Side chains at the interface of a nanobody and a phosphoketolase

Target, from a bacterial xylulose-5-phosphate/fructose-6-phosphate phosphoketolase: MAREGYKVIDWASNDHGQEPDVVFAAAGTEPNLEALAGISILHKAFPDIKIRFINVVDILKLRSPKVDPRGLSDEEFNKLFTTDKPVIFGFHGYEDMIRDLFFNRANHNVYVHGYRENGDITTPFDMRVLSEMDRFHIAKDAAQAVLGDKAAEFAKEMDDKVAYHTAYIRENGDDIPEVQNWQWENIN

Starting nanobody: QVQLQESGGGLVEAGGSLRLSCLGSGLALSLYSVGWFRQAPGKEREFVASIRLSNGITNYADSVKGRFTISRDNAKNTVYLQMSSLKPEDTAVYYCAGMRKRRGAVWGQGTQVTVSS

The predicted pose of the binder on its target:
């Protein structure tokens, strides 16, 4: 894991060694938490979607050998991220680092969710929502990327969750109970 | 909504040249890059070349490096693929694709390139 800069998280993946329908990748504590929560939401709604989850420890080790000779070969990268499946990538930093990572690769089907400084003091979860890095935006993107129009009702549900959260914070000054009480449930 | 439309495909003899065009409409600022991909019958779609819209940096697949040039005309919202020294193995449907900043890729409909021996 540390040598290669990433780890496929088997207990949060249900692709069973097959090519996934969607890849979730996250670098950083909060992006990993939100990815796990987004996977849980997605799997509950669409249990047949094949999910691969990747914890990225060191983004720089995923770079193309054209940029850094110590980076992953195209063969290794494509095995991990596929050549065309949607990749939902949460990153606690500048989004262009992730876009550049995929720009040098075959798969350009990446949904990047980076951390954005908003200048306001608010709740921990609301900080993620303002950056669109939260579990609801991530699950929505994944469902739409895999299912297209068949995800329309689910997408509306995710939007409603975000709207409810925004209203709740304004009334209560705290994150919604669903987020505060959330626990992982096995999907494989 | 960003829409991409390819043109310029056709039949060409080996050793010849073609220029493909990718006309973009909609919110060009929502794209990070534009690229060309190709798919031959019975094969997986493969990356050919791409250009980063903010600064013009390019990337090429090894199989086309030195023979193909990707370029952009901002005034016309068009990305070009100049293909030279064409080989029969370059025969494929060529697709233009945009990497959106946050929402994955958008694809054109494709244009056929056929290189005869």
């Amino acid at each position: 894991m540390a040598r290669e800069g990433y780890k496929v998280i088997d207990w949060a993946s249900n692709d069973h060694g097959q090519e996934p329908d969607v890849v979730f990748a996250a670098a950083g504590t909060e992006p990993n938490l939100e990815a796990l929560a987004g996977i849980s939401i997605l799997h509950k709604a669409f249990p047949d979607i094949k999910i691969r989850f990747i914890n990225v420890v060191d983004i720089l080790k995923l770079r193309s050998p054209k940029v850094d000779p110590r980076g992953l070969s195209d063969e290794e990268f494509n095995k991990l991220f596929t050549t065309d499946k949607p990749v939902i990538f949460g990153f606690h930093g500048y989004e262009d680092m992730i876009r550049d990572l995929f720009f040098n690769r075959a798969n350009h089907n990446v949904y990047v969710h980076g951390y954005r400084e908003n200048g306001d003091i608010t709740t921990p979860f609301d900080m993620r929502v303002l950056s669109e890095m939260d579990r609801f935006h991530i699950a929505k993107d994944a469902a739409q990327a895999v299912l297209g129009d068949k995800a329309a009702e689910f997408a509306k549900e995710m939007d409603d969750k975000v709207a409810y959260h925004t209203a709740y914070i304004r009334e209560n000054g705290d994150d919604i109970p669903e987020v505060q009480n959330w626990q992982w449930e096995n999907i494989n | 909504q960003v829409q991409l439309q390819e043109s310029g495909g056709g039949l060409v003899e080996a050793g010849g040249s073609l220029r493909l065009s990718c006309l973009g409409s909609g919110l060009a600022l929502s794209l990070y890059s534009v690229g060309w991909f190709r798919q031959a019958p019975g094969k997986e779609r493969e990356f050919v070349a791409s250009i980063r819209l903010s600064n013009g940096i390019t990337n090429y697949a090894d199989s086309v490096k030195g023979r193909f040039t990707i370029s952009r005309d901002n005034a016309k919202n068009t990305v070009y693929l100049q293909m030279s020294s064409l080989k029969p193995e370059d025969t494929a449907v060529y697709y233009c694709a945009g990497m959106r900043k946050r929402r994955g890729a958008v694809w054109g409909q494709g244009t056929q390139v056929t290189v005869s021996s």

The site combined a helical stretch of the target bearing Asp96, Arg99, Asp100, Phe102 and Phe103, a loop from Asn104 to His108, a strand from Asn109 to Tyr111, and another loop bearing Ser64, Lys66 and Val67. Numbering runs sequentially along each chain, not by an antibody scheme. Every structure and every change in binding was computed, and none was confirmed by measurement.

At the start, the binder's Tyr32, Ser33, Ser50, Arg52, Asn59 and Met99 gathered around the target's Phe103, while its CDR3 loop also ran along the strand. Each candidate carried a few replacements in the binder and was compared with the reference, the best design up to that point.

When the binder carried A28T/L29D/Y32L, its predicted affinity fell sharply. In its CDR1, Ala28 and Leu29 had made no lasting contact, whereas Tyr32 had rested against the target's Arg99 and Phe103 and hydrogen-bonded to Asp100. Leucine lacks both the ring and the hydroxyl, which made it the likeliest cause, although no reliable model of the complex emerged.

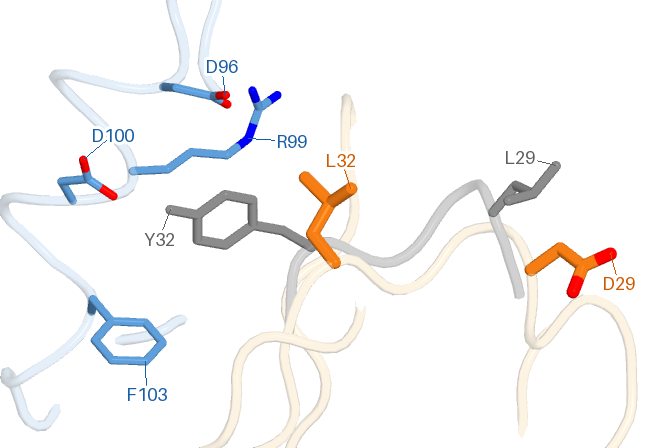
Y32L and L29D are shown with the target's Asp96, Arg99, Asp100 and Phe103, with old side chains in gray, new ones in orange and target residues in blue. Throughout, dashed lines are the polar contacts of just the one model drawn; only those that persist from model to model count as bonds in the text.

Grafting Y32Q/K101W onto the reference greatly loosened its predicted grip. Glutamine can hydrogen-bond but offers no aromatic face in place of Tyr32. The binder's Lys101, in CDR3, had lain against the target's Arg99 and bonded to it through its own backbone, an arrangement that a bulky tryptophan might disturb. The candidate's placement was too uncertain to separate these explanations.

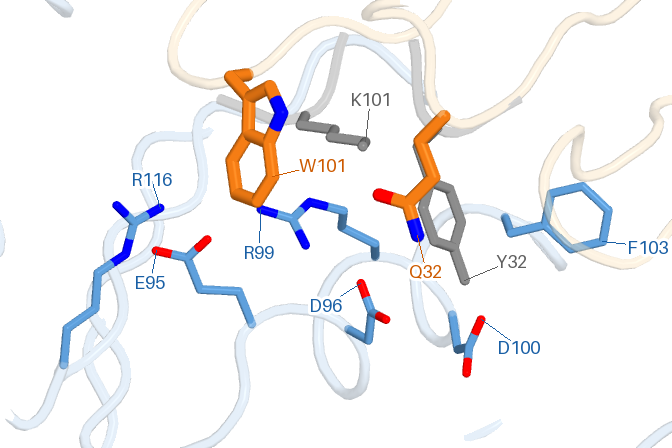
Y32Q/K101W is laid onto the earlier design's pose, beside the target's Asp96, Arg99, Asp100 and Phe103.

S50Y/R103K yielded a much looser binder in the prediction. In CDR2, the new Tyr50 kept serine's contact with the target's Phe103 and also reached His108, while the exchange of basic residues in CDR3 affected only glancing contacts. However, the binder's Phe37 lost its packing on His108, and its Met99 lost Phe103 and Val110. The large ring probably gained its contact by crowding out its neighbors.

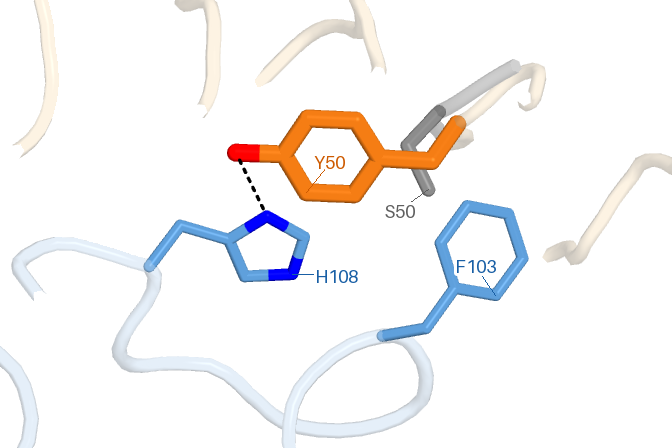
S50Y is shown with the target's Phe103 and His108.

Under Y32M/R102F/A105P, the interface was predicted to become far weaker. Methionine could not supply the hydroxyl of Tyr32, and phenylalanine could not form the salt bridges that the binder's Arg102 had made with the target's Glu95 and Glu132. Proline, lacking an amide hydrogen, might also have disrupted the backbone bond from the binder's Ala105 to the target's Asn109. No dependable pose was found to tell these possibilities apart.

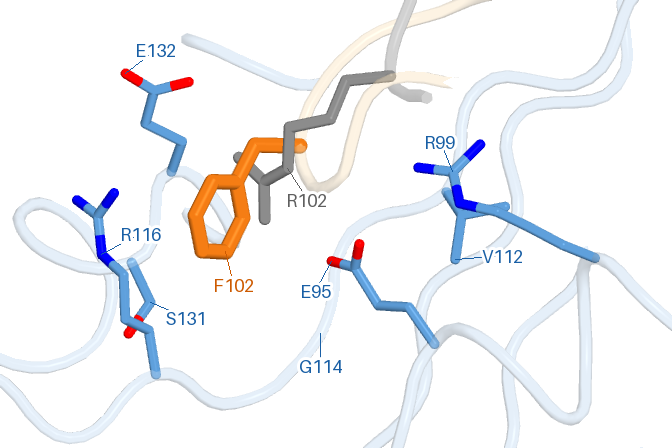
R102F is shown with the target's Glu95, Arg99, Arg116 and Glu132.

With N59W/R100H in the binder, predicted affinity rose, and this candidate became the reference. Asn59, in CDR2, had hydrogen-bonded to the target's Lys66 and the backbone of Phe103. Tryptophan gave up those bonds but spread across Ser64, Lys66, Val67, Phe103 and Asn104. The binder's Asp62 gained a salt bridge to Lys66 and its Phe47 met Asn104, although its Tyr60 lost a backbone bond to Lys66 and its Arg52 lost Phe103. Since binder position 100 only grazed the target before and after, the broad indole ring bridging two target segments seemed the likelier source of the gain.

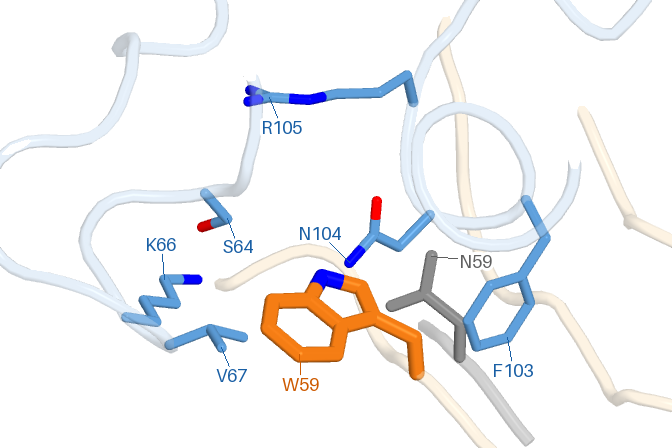
N59W is shown with the target's Ser64, Lys66, Val67, Phe103 and Asn104.

Adding G35T/S50G/A105F to the new reference severely loosened its modelled grip, and no convincing complex was obtained. The binder's Gly35 had lain at the edge of the target's His108 and its Ala105 against Asn109, so larger residues may not have fitted. Glycine at 50 also removed a side chain that now both touched the target's Phe103 and hydrogen-bonded to its backbone.

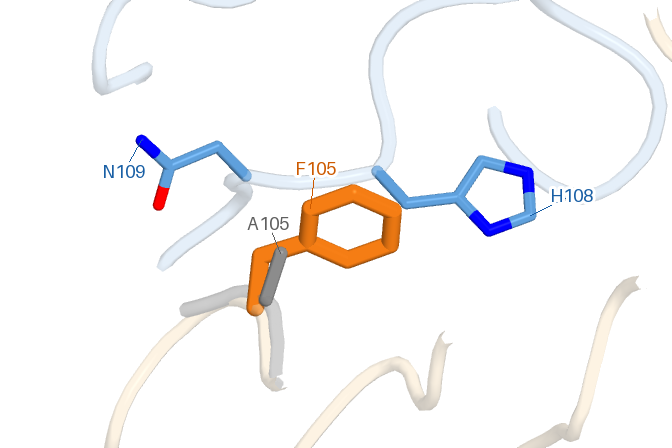
A105F is shown with the target's His108 and Asn109.

L29D/R103G gave a binder predicted to be tighter, and both replacements were carried forward. Binder position 29 still made no stable contact, and Gly103 brushed the target's Val110 and Tyr111 much as arginine had. Next door, the binder's Gly104 regained a backbone-to-backbone hydrogen bond with Val110 that the starting design had made, and its Arg102 no longer sat near the target's like-charged Arg116. A more flexible, less positive CDR3 may have settled better against the strand. The presence of L29D here also suggested that it had not driven the first candidate's decline.

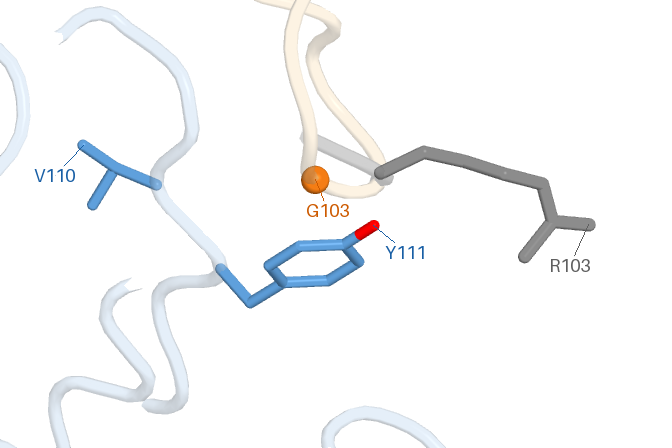
R103G is shown with the target's Val110 and Tyr111.

Under S50T/R102E, the computed interface became neither clearly stronger nor weaker, so the reference stayed. The binder's Thr50 still lay against the target's Phe103 but lost the bond to its backbone, and the binder's Arg52 regained packing on that ring as its Met99 lost it. Binder position 102 by now only skimmed the target's Tyr111, which may explain why reversing its charge was tolerated.

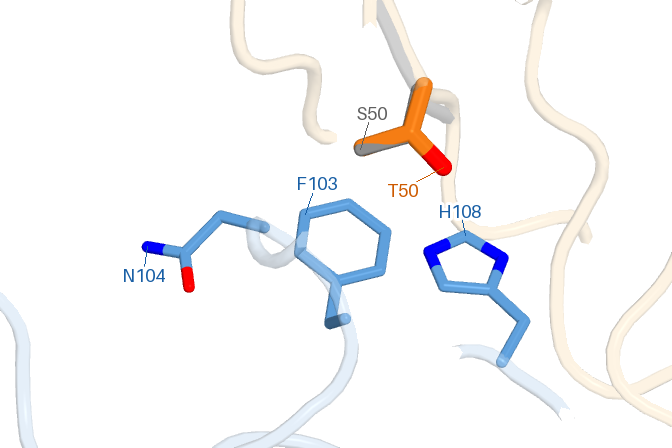
S50T is shown with the target's Phe103, Asn104 and His108.

Once the binder carried G35R/S50K, its expected affinity dropped steeply. Both replacements put long, positive side chains where very small residues had faced the target's His108 and Phe103. Crowding and the burial of charge were plausible causes, but the candidate could not be placed with confidence.

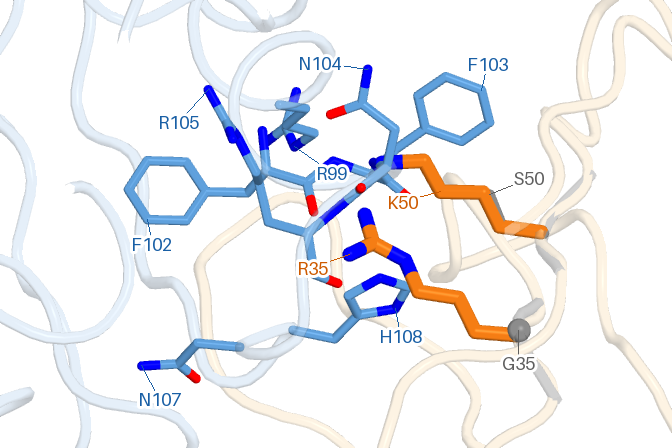
S50K and G35R are laid onto the earlier design's pose, beside the target's Phe103, Asn104 and His108.

Grafting S33N/I51Y/N55D onto the reference improved its predicted grip, and the whole set was kept. In CDR1, Asn33 preserved serine's packing on the target's Phe103, and its longer amide side chain added a hydrogen bond to His108. The binder's Tyr32 gained packing on Asp100 and Phe103, while its Ala105 lost packing on Asn109. Neither Tyr51 nor Asp55, both in CDR2, held a steady contact, so Asn33 offered the most direct explanation, though it was not tested alone.

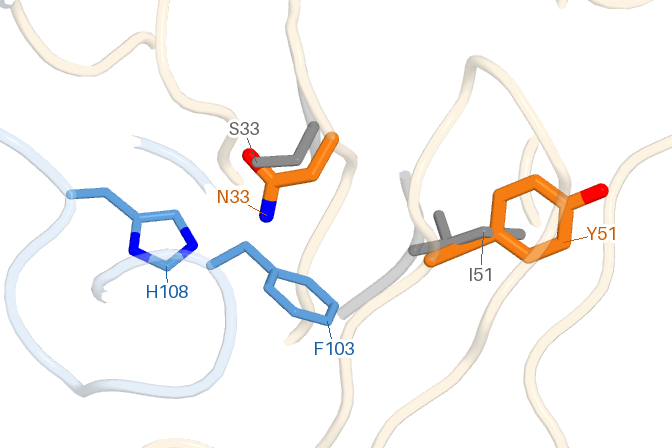
S33N and I51Y are shown with the target's Phe103 and His108.

N33G/W59N, applied to this binder, produced a far looser predicted complex. Gly33 lost the bond to the target's His108 and scarcely reached Phe103. Asn59 touched and hydrogen-bonded to Asn104 but left the rest of the tryptophan's patch uncovered. The binder's Ser50 switched its bond from the Phe103 backbone to Asn104, and its Met99 lost Val110. The new polar contacts apparently could not make up for the lost packing.

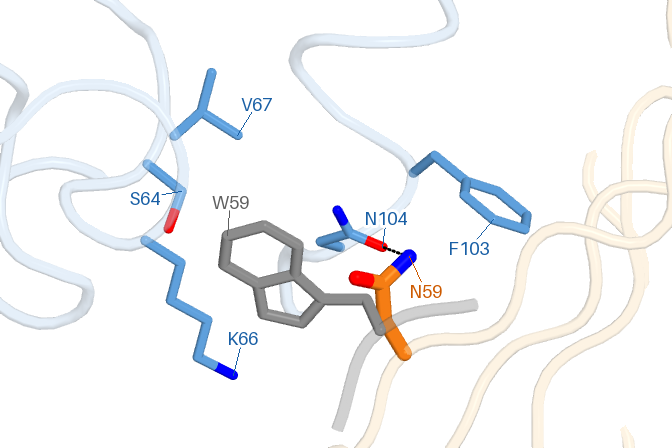
W59N is shown with the target's Ser64, Lys66, Val67, Phe103 and Asn104.

Under S50L/G103L, the modelled interface weakened greatly. The binder's Leu50 still touched the target's Phe103 but could not bond to its backbone, and its Leu103 merely brushed Tyr111. The whole nanobody shifted: its Ile57 and Lys101 gained packing on Phe103 and Arg99 respectively, but its Tyr32 lost Asp96 and Asp100, including the hydrogen bond. Since Thr50 had given up the same backbone bond with no net cost, added bulk at one or both positions was the likelier problem.

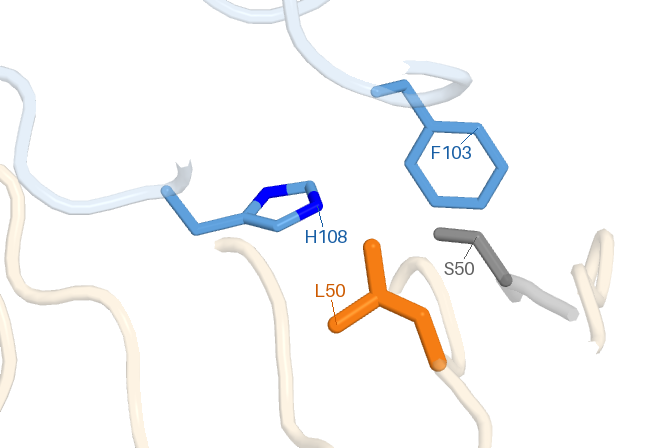
S50L is shown with the target's Phe103 and His108.

When the binder took on Y32S/N33S/Y51I, its computed affinity fell a long way. Its Tyr32 had spanned the target's Asp96, Arg99, Asp100 and Phe103, whereas serine only just reached Arg99 and made no bond to Asp100. Its Ser33 lost the bond to His108, and its Ile51 only grazed Phe103. The binder's Ala105 recovered packing on Asn109, but its Met99 lost Val110. A hydroxyl at position 32 seemed of little use without the ring to carry it to the helix.

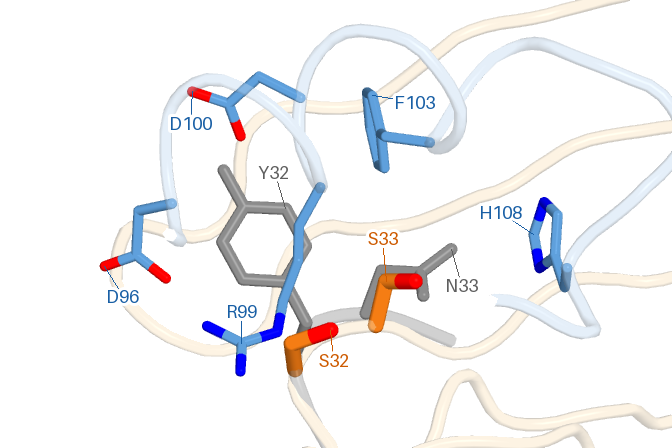
Y32S and N33S are shown with the target's Asp96, Arg99, Asp100, Phe103 and His108.

Introducing Y32R/S50F into the reference drastically loosened its predicted grip and left no trustworthy pose. Arginine at 32 might have paired with the target's Asp96 or Asp100, but it would also have approached the like-charged Arg99 and given up the tyrosine's packing. Phenylalanine at 50 again put a ring where tyrosine had appeared to crowd the area around the target's Phe103.

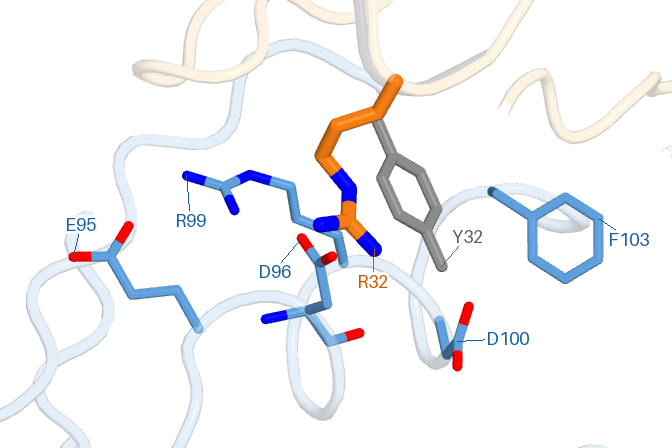
Y32R is laid onto the earlier design's pose, beside the target's Asp96, Arg99, Asp100 and Phe103.

N33K/R102W made for a much looser binder by computation. Lysine was probably too long and too highly charged for the place that the binder's Asn33 had filled between the target's Phe103 and His108. Tryptophan added bulk where the binder's Arg102 had only lightly met Tyr111. With no credible complex to inspect, either could have been responsible.

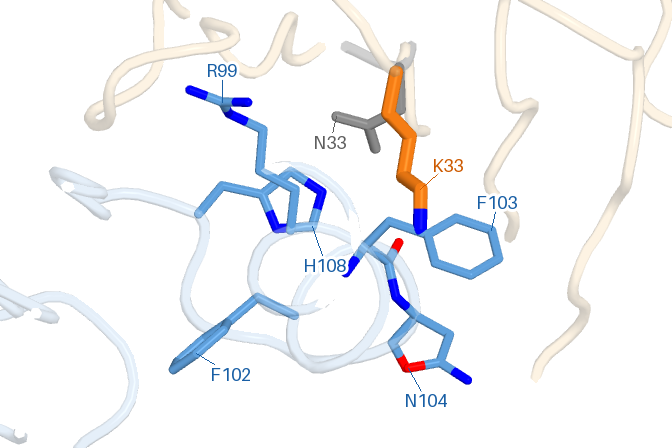
N33K is laid onto the earlier design's pose, beside the target's Phe103 and His108.

Under Y32R/G98N, the interface was expected to be far weaker, and its geometry again remained uncertain. The binder once more lost the tyrosine that had covered the target's helix, this time with Ser50 intact. Asparagine also added a side chain in CDR3 where Gly98 had sat at the edge of the target's His108, so the arginine's effect was still not isolated.

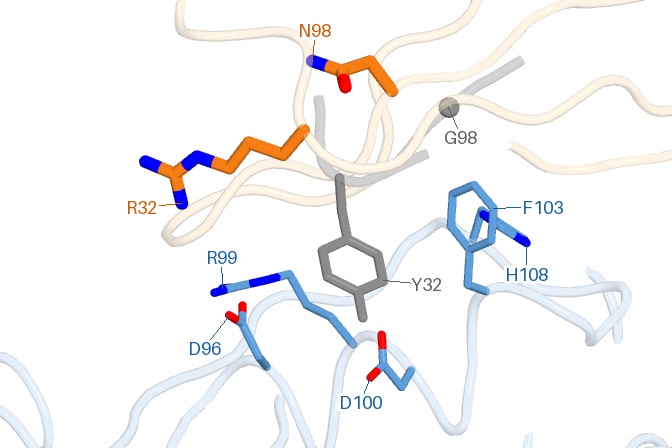
Y32R/G98N is shown with the target's Asp96, Arg99, Asp100, Phe103 and His108.

The best design overall therefore combined L29D/S33N/I51Y/N55D/N59W/R100H/R103G. It was predicted to bind far better than the starting nanobody, through a confidently modelled interface.

Final nanobody: QVQLQESGGGLVEAGGSLRLSCLGSGLADSLYNVGWFRQAPGKEREFVASYRLSDGITWYADSVKGRFTISRDNAKNTVYLQMSSLKPEDTAVYYCAGMHKRGGAVWGQGTQVTVSS

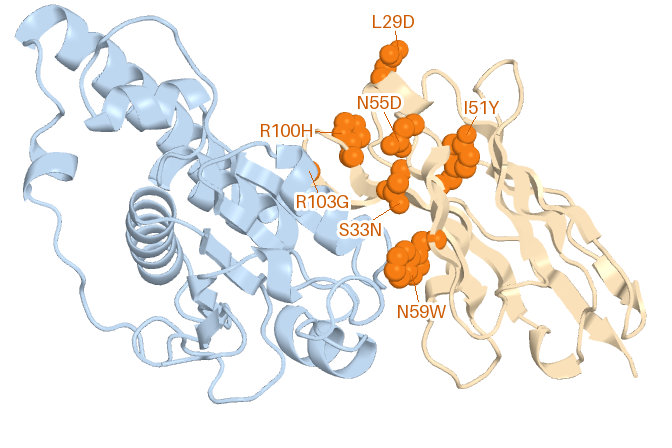
The whole final complex is shown with the target in pale blue, the binder in pale orange and the side chains that differ from the start as orange spheres.

The predictions favored a binder that enclosed the target's Phe103 with closely fitted side chains. On the binder, this meant tyrosine at 32 to cover the helix and bond to Asp100, a compact amide at 33 to reach His108, a small serine or threonine at 50, and a broad tryptophan at 59 to span Phe103 and the Lys66 loop. Around them, the binder's Arg52 and Asp62 formed salt bridges with the target's Asp100 and Lys66, its Met99 packed between helix and strand, and its Phe37 and Phe47 lay against the Asn104 to His108 loop, though none of these was varied. In CDR3, the favored design had glycine at 103 and backbone bonds from Lys101 and Gly104 to the target's Arg99 and Val110.

The predictions disfavored every candidate that replaced the binder's Tyr32, put glycine or a large residue at 50, put glycine or lysine at 33, or enlarged Gly35, Gly98 or Ala105 near the target's His108. Because replacements always came in groups, the evidence was strongest at the repeatedly varied positions 32 and 50. Extra bulk appeared to help on the broad patch toward the target's Lys66, and to hurt in the confined space between its Phe103 and His108.